The binder covers a mostly helical patch on an insect acylphosphatase, where leucines and aromatic side chains lie among acidic and polar ones, bordered by a short Gly-Ser-Pro loop. The binder is a nanobody, numbered sequentially along its chain rather than by an antibody scheme. All structures and binding outcomes here are predictions, with no experimental measurements behind them.

Target sequence: MGTEDPNTLSSVEFEVYGQVQGCYFTKYCKELAEQLNIGGWVKNTKKGTIVGKIQGTKVSMDHMVDWLSTTGSPGCKIEKCDLTNWEYLVRPDYRDFSIRF

Starting nanobody: QVQLVETGGGLVQPGGSLRLSCTASGFSISNYNMNWVRQAPGKGLEWLSGILYILGWIYYADSVKGRFTISRDNAKNTLYLQMNSLQPDDTAVYFCARSRGISLGTGYEYWGQGTQVTVSS

A model of the two together, with the target as the first chain:
Amino acid sequence: MGTEDPNTLSSVEFEVYGQVQGCYFTKYCKELAEQLNIGGWVKNTKKGTIVGKIQGTKVSMDHMVDWLSTTGSPGCKIEKCDLTNWEYLVRPDYRDFSIRF
Amino acid sequence: QVQLVETGGGLVQPGGSLRLSCTASGFSISNYNMNWVRQAPGKGLEWLSGILYILGWIYYADSVKGRFTISRDNAKNTLYLQMNSLQPDDTAVYFCARSRGISLGTGYEYWGQGTQVTVSS
């Protein structure tokens, strides 16, 4: 995932904790993912977190993980972002990025 | 040769307004995160606002929300900070700063000489 090949595809699952619901987080997440050519999905959870899965190339994934971990949507307050199930991919599993319910 | 030049500071009475400008050269501001930061006398740097380059999203520190408005004119390569309802605690040197990545408020690569804002009766 932190390899020298910028075209390497990787996949990770995330969970964002904090004051992160009610600030359009999933909408901003989808817009950024589309700009970065990241596939996957995002949703709100009943316990107040944001979860999802992102897949893309190294630079895009680094940017997306940084945003999820530090910045988030305007007006949110991020306490932490857990990342799990890192893996390298031969090809992407998603053609686009979607909001799930 | 990256250069950032802040202008528009000055002396203003409490409740007044000022508009700061930051003209960039050597790079296009649309390709980088652009930030406003200030330093009050004897204090450290305080991040105020920024524009995330990828999608142009705008963020504010809680201390200035509702009073300050960041904007940019990409054709003039200029960043602005409209400051309203100024109070003595806003007295500081104001800098614009370039940063990279998806984070705002850290990792400043370049900033200008600053412009003094003084809010006083």
């Amino acid at each position: 995932m932190g390899t020298e090949d910028p075209n390497t595809l990787s996949s990770v699952e995330f969970e964002v904790y904090g004051q992160v619901q009610g600030c359009y987080f999933t909408k901003y997440c989808k817009e950024l993912a589309e700009q970065l050519n990241i596939g996957g999905w995002v949703k709100n959870t009943k316990k107040g977190t944001i979860v999802g899965k992102i897949q893309g190339t190294k630079v895009s994934m680094d940017h997306m993980v940084d945003w999820l971990s530090t910045t988030g949507s305007p007006g949110c307050k991020i306490e932490k972002c857990d990342l799990t199930n890192w893996e390298y991919l031969v090809r992407p599993d998603y053609r686009d990025f979607s909001i799930r319910f | 040769q990256v250069q950032l030049v802040e202008t528009g500071g000055g002396l203003v009475q409490p409740g007044g307004s000022l508009r700061l400008s930051c003209t960039a050269s050597g790079f296009s501001i649309s390709n980088y995160n652009m930030n406003w930061v200030r330093q009050a006398p004897g204090k450290g740097l305080e991040w105020l606002s920024g524009i995330l380059y990828i999608l142009g999203w705008i963020y504010y520190a809680d201390s200035v929300k509702g009073r300050f408005t960041i904007s940019r004119d990409n054709a003039k390569n200029t960043l602005y900070l409209q400051m309203n309802s100024l109070q003595p605690d806003d007295t500081a040197v104001y800098f614009c700063a370039r940063s990279r990545g998806i984070s705002l408020g850290t990792g400043y690569e370049y900033w200008g000489q600053g412009t003094q804002v003084t809010v006083s009766s």

Each candidate is made from the best design so far, the template, and compared with it. The first combines Tyr32→Ala in CDR1 with Gly105→Arg in CDR3; the starting nanobody cannot be placed reliably, so neither old residue has known contacts. Predicted affinity rises, and this becomes the template. Neither new side chain holds a steady contact, so the contacts do not explain the gain or say which mutation matters.

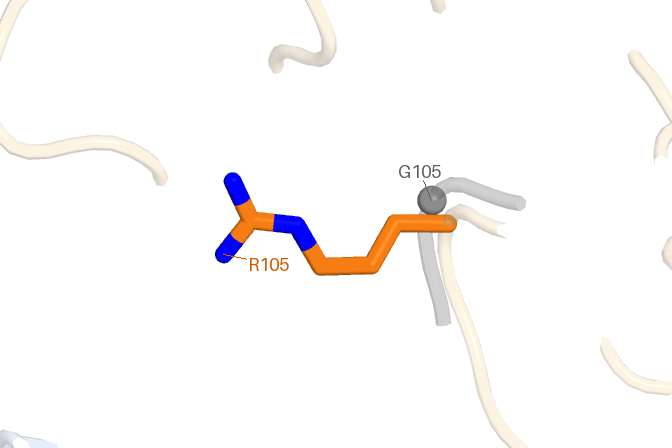
Gly105→Arg, with the old residue in gray and the new in orange; target residues, blue in close-ups, are too distant to appear here. Each close-up shows one of several predicted models, with close polar atoms joined by dashes; a bond that most other predictions lack is treated as absent in the text.

Ile102→Phe changes a CDR3 residue that lies against the target's Asp62, His63 and Asp66. The mutation is expected to enhance affinity and is kept. Phe102 rests on His63, and the binder's Tyr59 gains a contact with target Ser73. A flat ring may suit the histidine better than a branched side chain does.

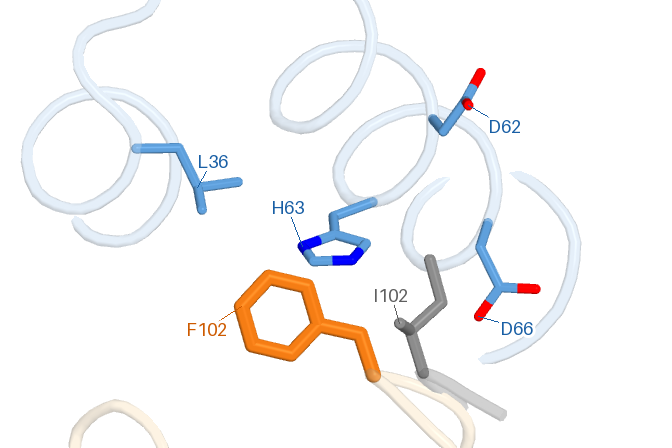
Ile102→Phe beside target Leu36, Asp62, His63 and Asp66.

The next candidate pairs Tyr59→Met in CDR2 with Phe102→Lys. Phe102 sits on target His63, while Tyr59 hydrogen-bonds to target Trp67 and the Gly72 backbone and lies against Thr71, Ser73 and Pro74. The modelled interaction gets much weaker, and no dependable pose remains. Losing either ring could be responsible.

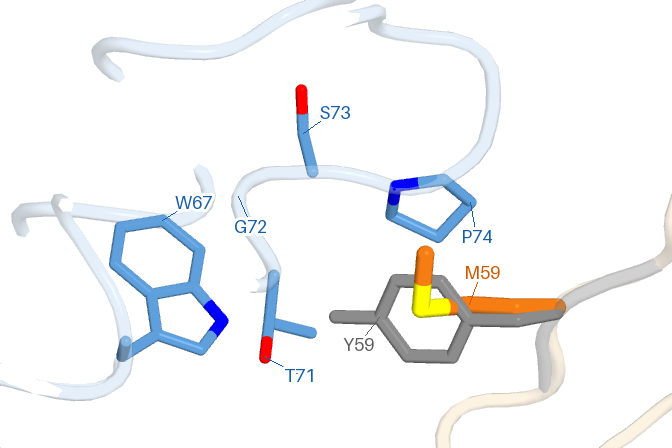
Tyr59→Met laid onto the template's pose, with target Trp67, Thr71, Gly72, Ser73 and Pro74.

Ile58→Glu alters a CDR2 residue that only grazes target Pro74. It is predicted to be beneficial and joins the template. The glutamate is just as peripheral, although the binder's Phe102 now reaches target Leu32. The benefit may be indirect, since nothing local accounts for it.

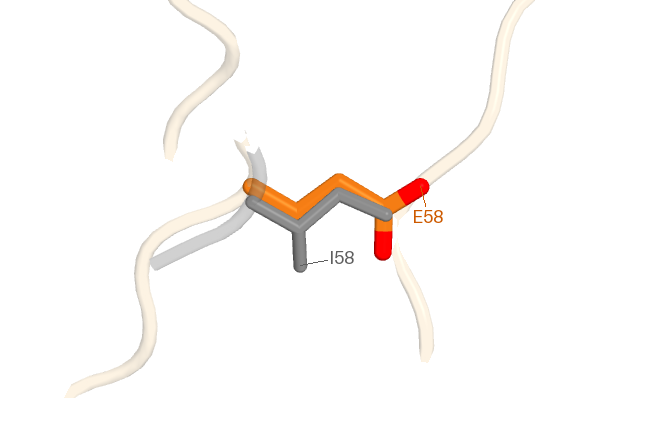
Ile58→Glu, with no target residue near enough to be drawn.

With Ile54→Leu, at a CDR2 position touching target Gln35, predicted affinity falls and the template stands. The leucine meets Leu36 instead. Meanwhile the binder's Phe102 trades target Leu32 for Asp62 and loses a backbone hydrogen bond to Thr71. In this setting, moving the side chain's branch point seems to disturb how CDR3 sits.

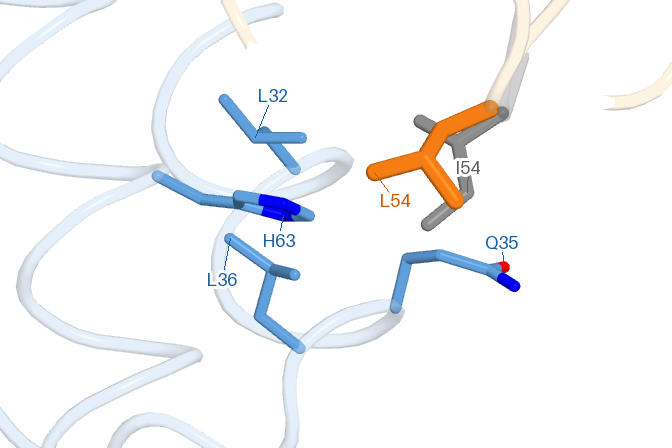
Ile54→Leu among target Leu32, Gln35, Leu36 and His63.

Trp57→Pro replaces a CDR2 indole that spreads over the target's Tyr28, Glu31, Leu32 and Trp67. This is predicted to be severely damaging, and the nanobody can no longer be placed with confidence. Proline covers far less surface and restricts the backbone, and both effects probably contribute. Trp57 stays.

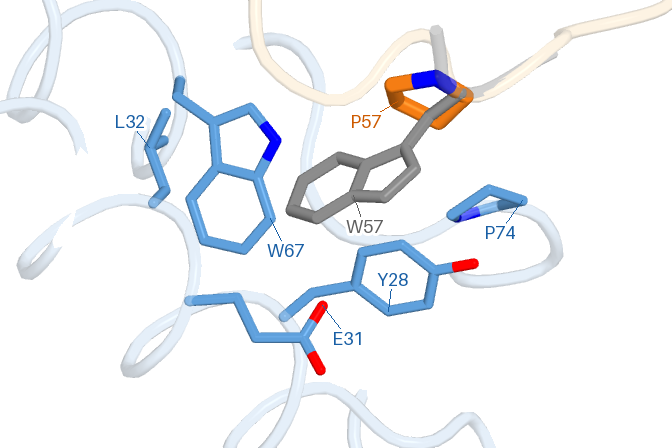
Trp57→Pro facing target Tyr28, Glu31, Leu32, Trp67 and Pro74.

Tyr59→Thr changes the binder residue that links target Trp67 to the Gly72 loop. Predicted affinity falls steeply, leaving no reliable pose, and the mutation is dropped. Threonine has a hydroxyl, but presumably holds it too close to the backbone to reach the tyrosine's partners.

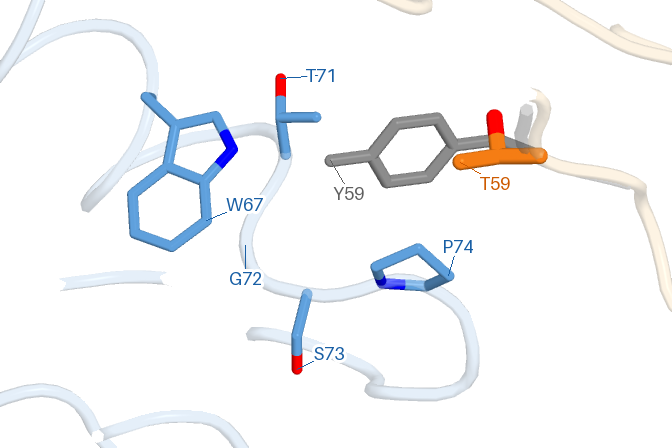
Tyr59→Thr superimposed on the template's pose, near target Trp67 and Thr71 through Pro74.

Gly101→Arg adds a long, charged side chain where CDR3 just brushes target His63 and Asp66. It is expected to reduce affinity greatly and is not kept. The pose shifts, the arginine finds no steady partner, and neighbouring Phe102 loses target Leu32 along with its backbone hydrogen bonds to Asp66 and Thr71. Despite the acidic surface nearby, the loop may need glycine's small size or flexibility.

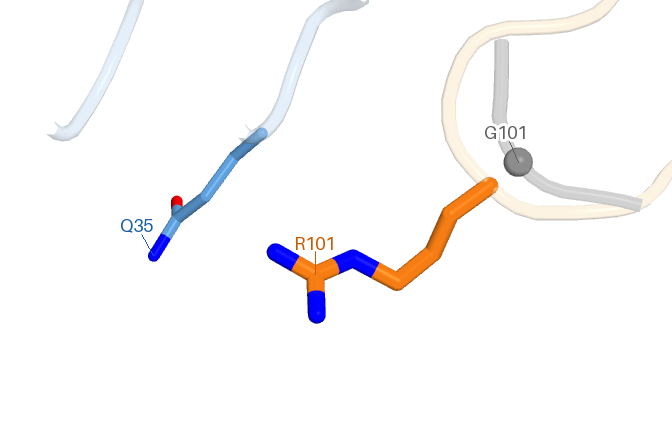
Gly101→Arg with the old binder laid onto the new pose, showing target Gln35.

Arg100→Ser, Phe102→Gly and Tyr108→Phe arrive together in CDR3. Arg100 skims target Asp66 and Tyr108 has no stable contact, whereas Phe102 touches Leu32 and His63 and bonds through its backbone to Asp66 and Thr71. The combination is predicted to be strongly deleterious and is discarded. No trustworthy pose emerges. Removing the Phe102 ring and loosening the loop is the likeliest cause, though the mutations cannot be separated.

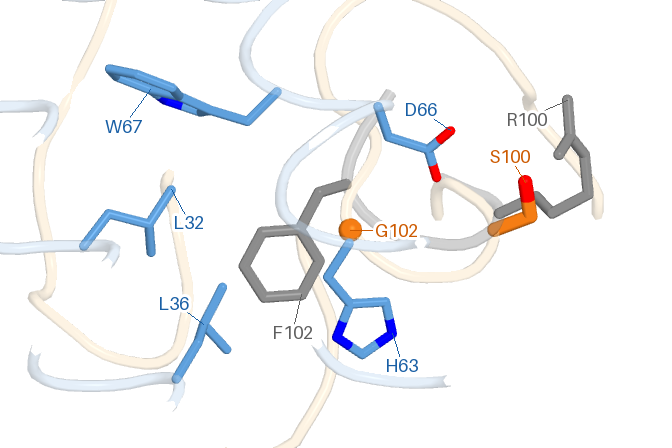
Phe102→Gly and Arg100→Ser laid onto the template's pose, with target Leu32, Leu36, His63, Asp66 and Trp67.

Tyr59→Phe keeps the ring that lies against the target's loop and omits the hydroxyl, at the position bonded to Trp67 and Gly72. The modelled interaction becomes far weaker, with no well-defined pose, so tyrosine remains. Because the two residues differ by a single oxygen, the hydrogen bonds look central to holding the nanobody in place.

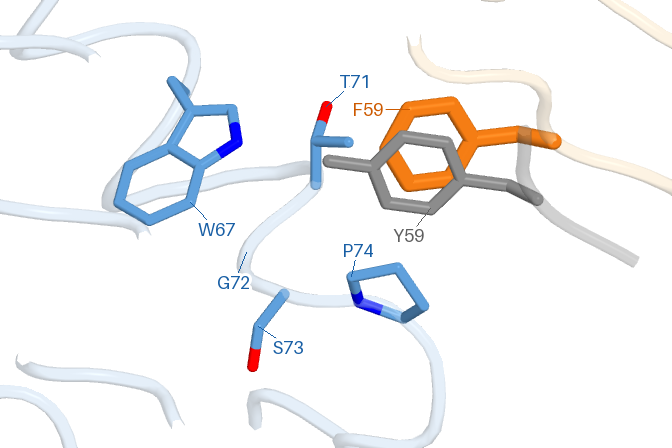
Tyr59→Phe beside target Trp67, Thr71, Gly72, Ser73 and Pro74.

Phe102→Ile and Arg105→Gly restore two starting residues. In the template, Phe102 lies on target Leu32 and His63, and Arg105 lightly touches Thr70, Thr71 and Cys76. Predicted affinity drops sharply, and neither reversion is retained. Ile102 contacts His63 and Asp66 without the earlier backbone hydrogen bonds. The binder's Ser103 leaves target Thr70 to bond with Asp66, and its Leu104 loses hold of Thr71. CDR3 apparently settles less favorably, consistent with the earlier preference for Phe102, though Arg105 may also matter.

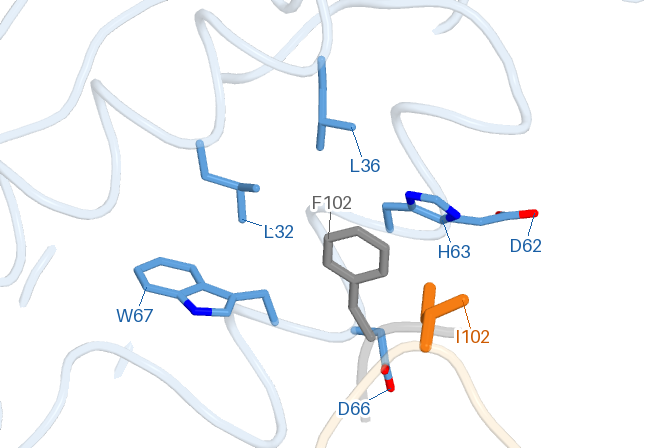
Phe102→Ile among target Leu32, Leu36, Asp62, His63, Asp66 and Trp67.

Another candidate combines Leu52→Gln and Ile54→Leu in CDR2 with Gly107→Asn in CDR3. Leu52 rests on target Trp67, Ile54 on Gln35, and Gly107 has no lasting contact. The set is predicted to be advantageous and becomes the template. Gln52 only grazes target Leu32 and His63, and Asn107 has no steady partner, but Leu54 now spans Gln35, Leu36 and His63. The binder's Tyr53 also gains His63, while Phe102 picks up target Asp62 and Asp66, giving up Leu32 and its backbone bonds to Asp66 and Thr71. Since Leu54 alone was unfavorable, its value probably depends on its surroundings, perhaps on Gln52, but no single mutation can take the credit.

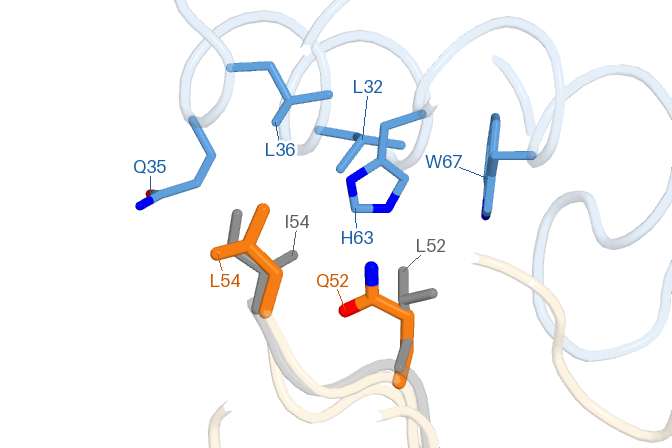
Ile54→Leu and Leu52→Gln with target Leu32, Gln35, Leu36, His63 and Trp67.

Leu104→Asp changes a CDR3 residue now in only slight contact with target Thr71. A large reduction in affinity is expected, so leucine stays. The aspartate just reaches target Asp66, to which the binder's Ser103 now hydrogen-bonds. Repulsion between the carboxylates is a plausible cause, and the new bonds evidently do not compensate.

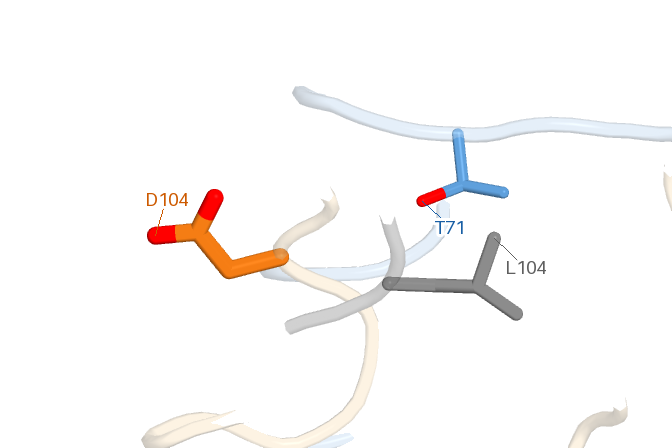
Leu104→Asp near target Thr71.

Phe102→Lys, this time alone, replaces the ring lying across target Asp62, His63 and Asp66. The modelled interaction weakens greatly, and the template is unchanged. Lysine keeps only His63 and forms no salt bridge with either aspartate, suggesting that this spot rewards broad nonpolar packing more than complementary charge.

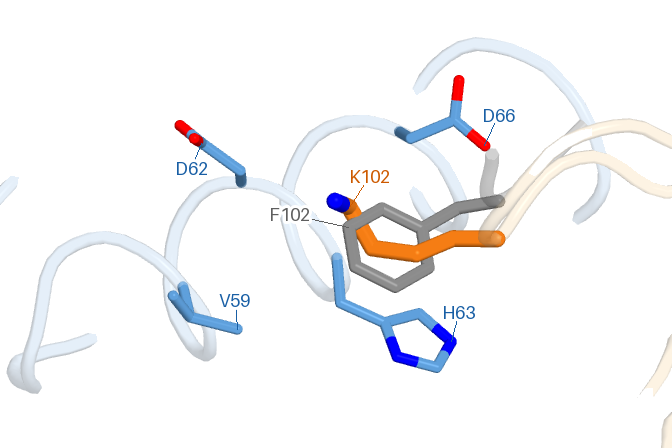
Phe102→Lys beside target Val59, Asp62, His63 and Asp66.

Asn31→Ser in CDR1 comes with Leu54→Ile. Asn31 has no persistent contact, while Leu54 touches target Gln35, Leu36 and His63. Predicted affinity falls, and the pair is set aside. Ser31 likewise finds no partner, Ile54 misses Leu36, and the binder's Tyr59 loses target Ser73. Leucine seems the better fit in this template, although an effect of Ser31 cannot be excluded.

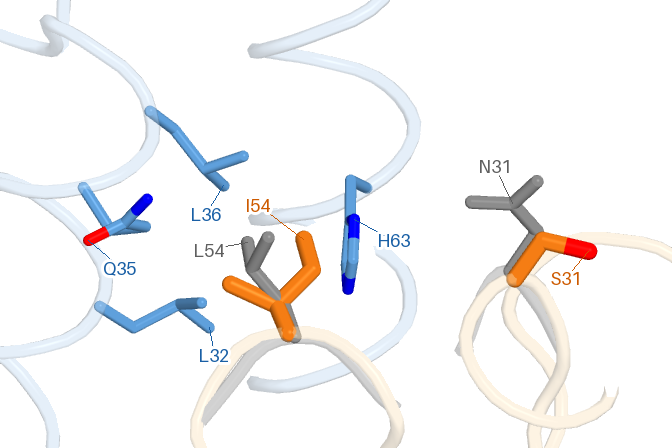
Leu54→Ile and Asn31→Ser with target Leu32, Gln35, Leu36 and His63.

Tyr59→His puts a different polar ring at the binder position bonded to target Trp67 and Gly72. It is predicted to be highly deleterious, gives no reliable pose and is not adopted. Histidine can hydrogen-bond but has a shorter reach. Taken with threonine and phenylalanine, this suggests that the site needs a hydroxyl held at the far end of a ring.

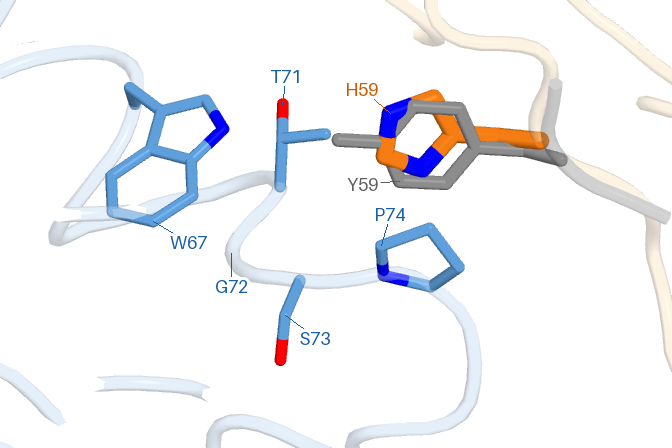
Tyr59→His facing target Trp67, Thr71, Gly72, Ser73 and Pro74.

The best design overall carries Tyr32→Ala, Leu52→Gln, Ile54→Leu, Ile58→Glu, Ile102→Phe, Gly105→Arg and Gly107→Asn. Its predicted affinity is far above that of the starting nanobody, and its interface is modelled with confidence.

Final nanobody: QVQLVETGGGLVQPGGSLRLSCTASGFSISNANMNWVRQAPGKGLEWLSGIQYLLGWEYYADSVKGRFTISRDNAKNTLYLQMNSLQPDDTAVYFCARSRGFSLRTNYEYWGQGTQVTVSS

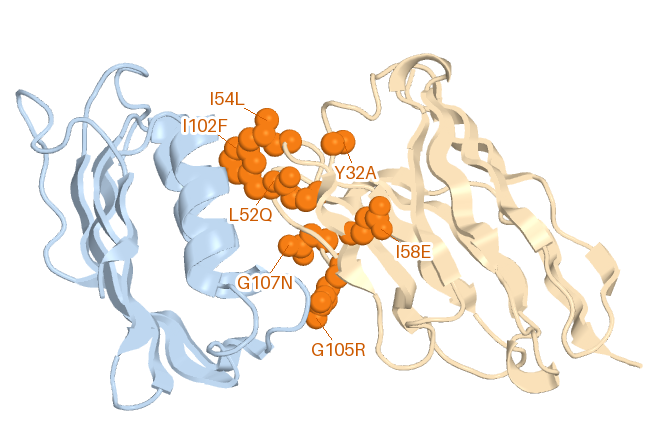
The whole final complex, with the target pale blue, the binder pale orange and side chains that differ from the start as orange spheres.

Against this target, the predictions favor an interface carried largely by aromatic and aliphatic residues in CDR2. Tyr59 bonds to target Trp67 and the Gly72 backbone while lying along the loop, and Trp57 covers Tyr28, Leu32 and Trp67. Leu54 spans target Gln35, Leu36 and His63, but is favored only in the company of Gln52 and Asn107. In CDR3, position 102 does best with phenylalanine against target His63 and the nearby aspartates. Other contacts are present but untested: binder Tyr53 on target His63, binder Leu55 on Glu31, Leu32 and Gln35, and a salt bridge from the binder's framework Asp62 to target Lys77.

The predictions argue against replacing Tyr59, even conservatively, and against proline at binder position 57 or aspartate at 104. They also disfavor arginine at 101 and lysine at 102, where glycine and an aromatic ring are preferred even though the facing helix is acidic.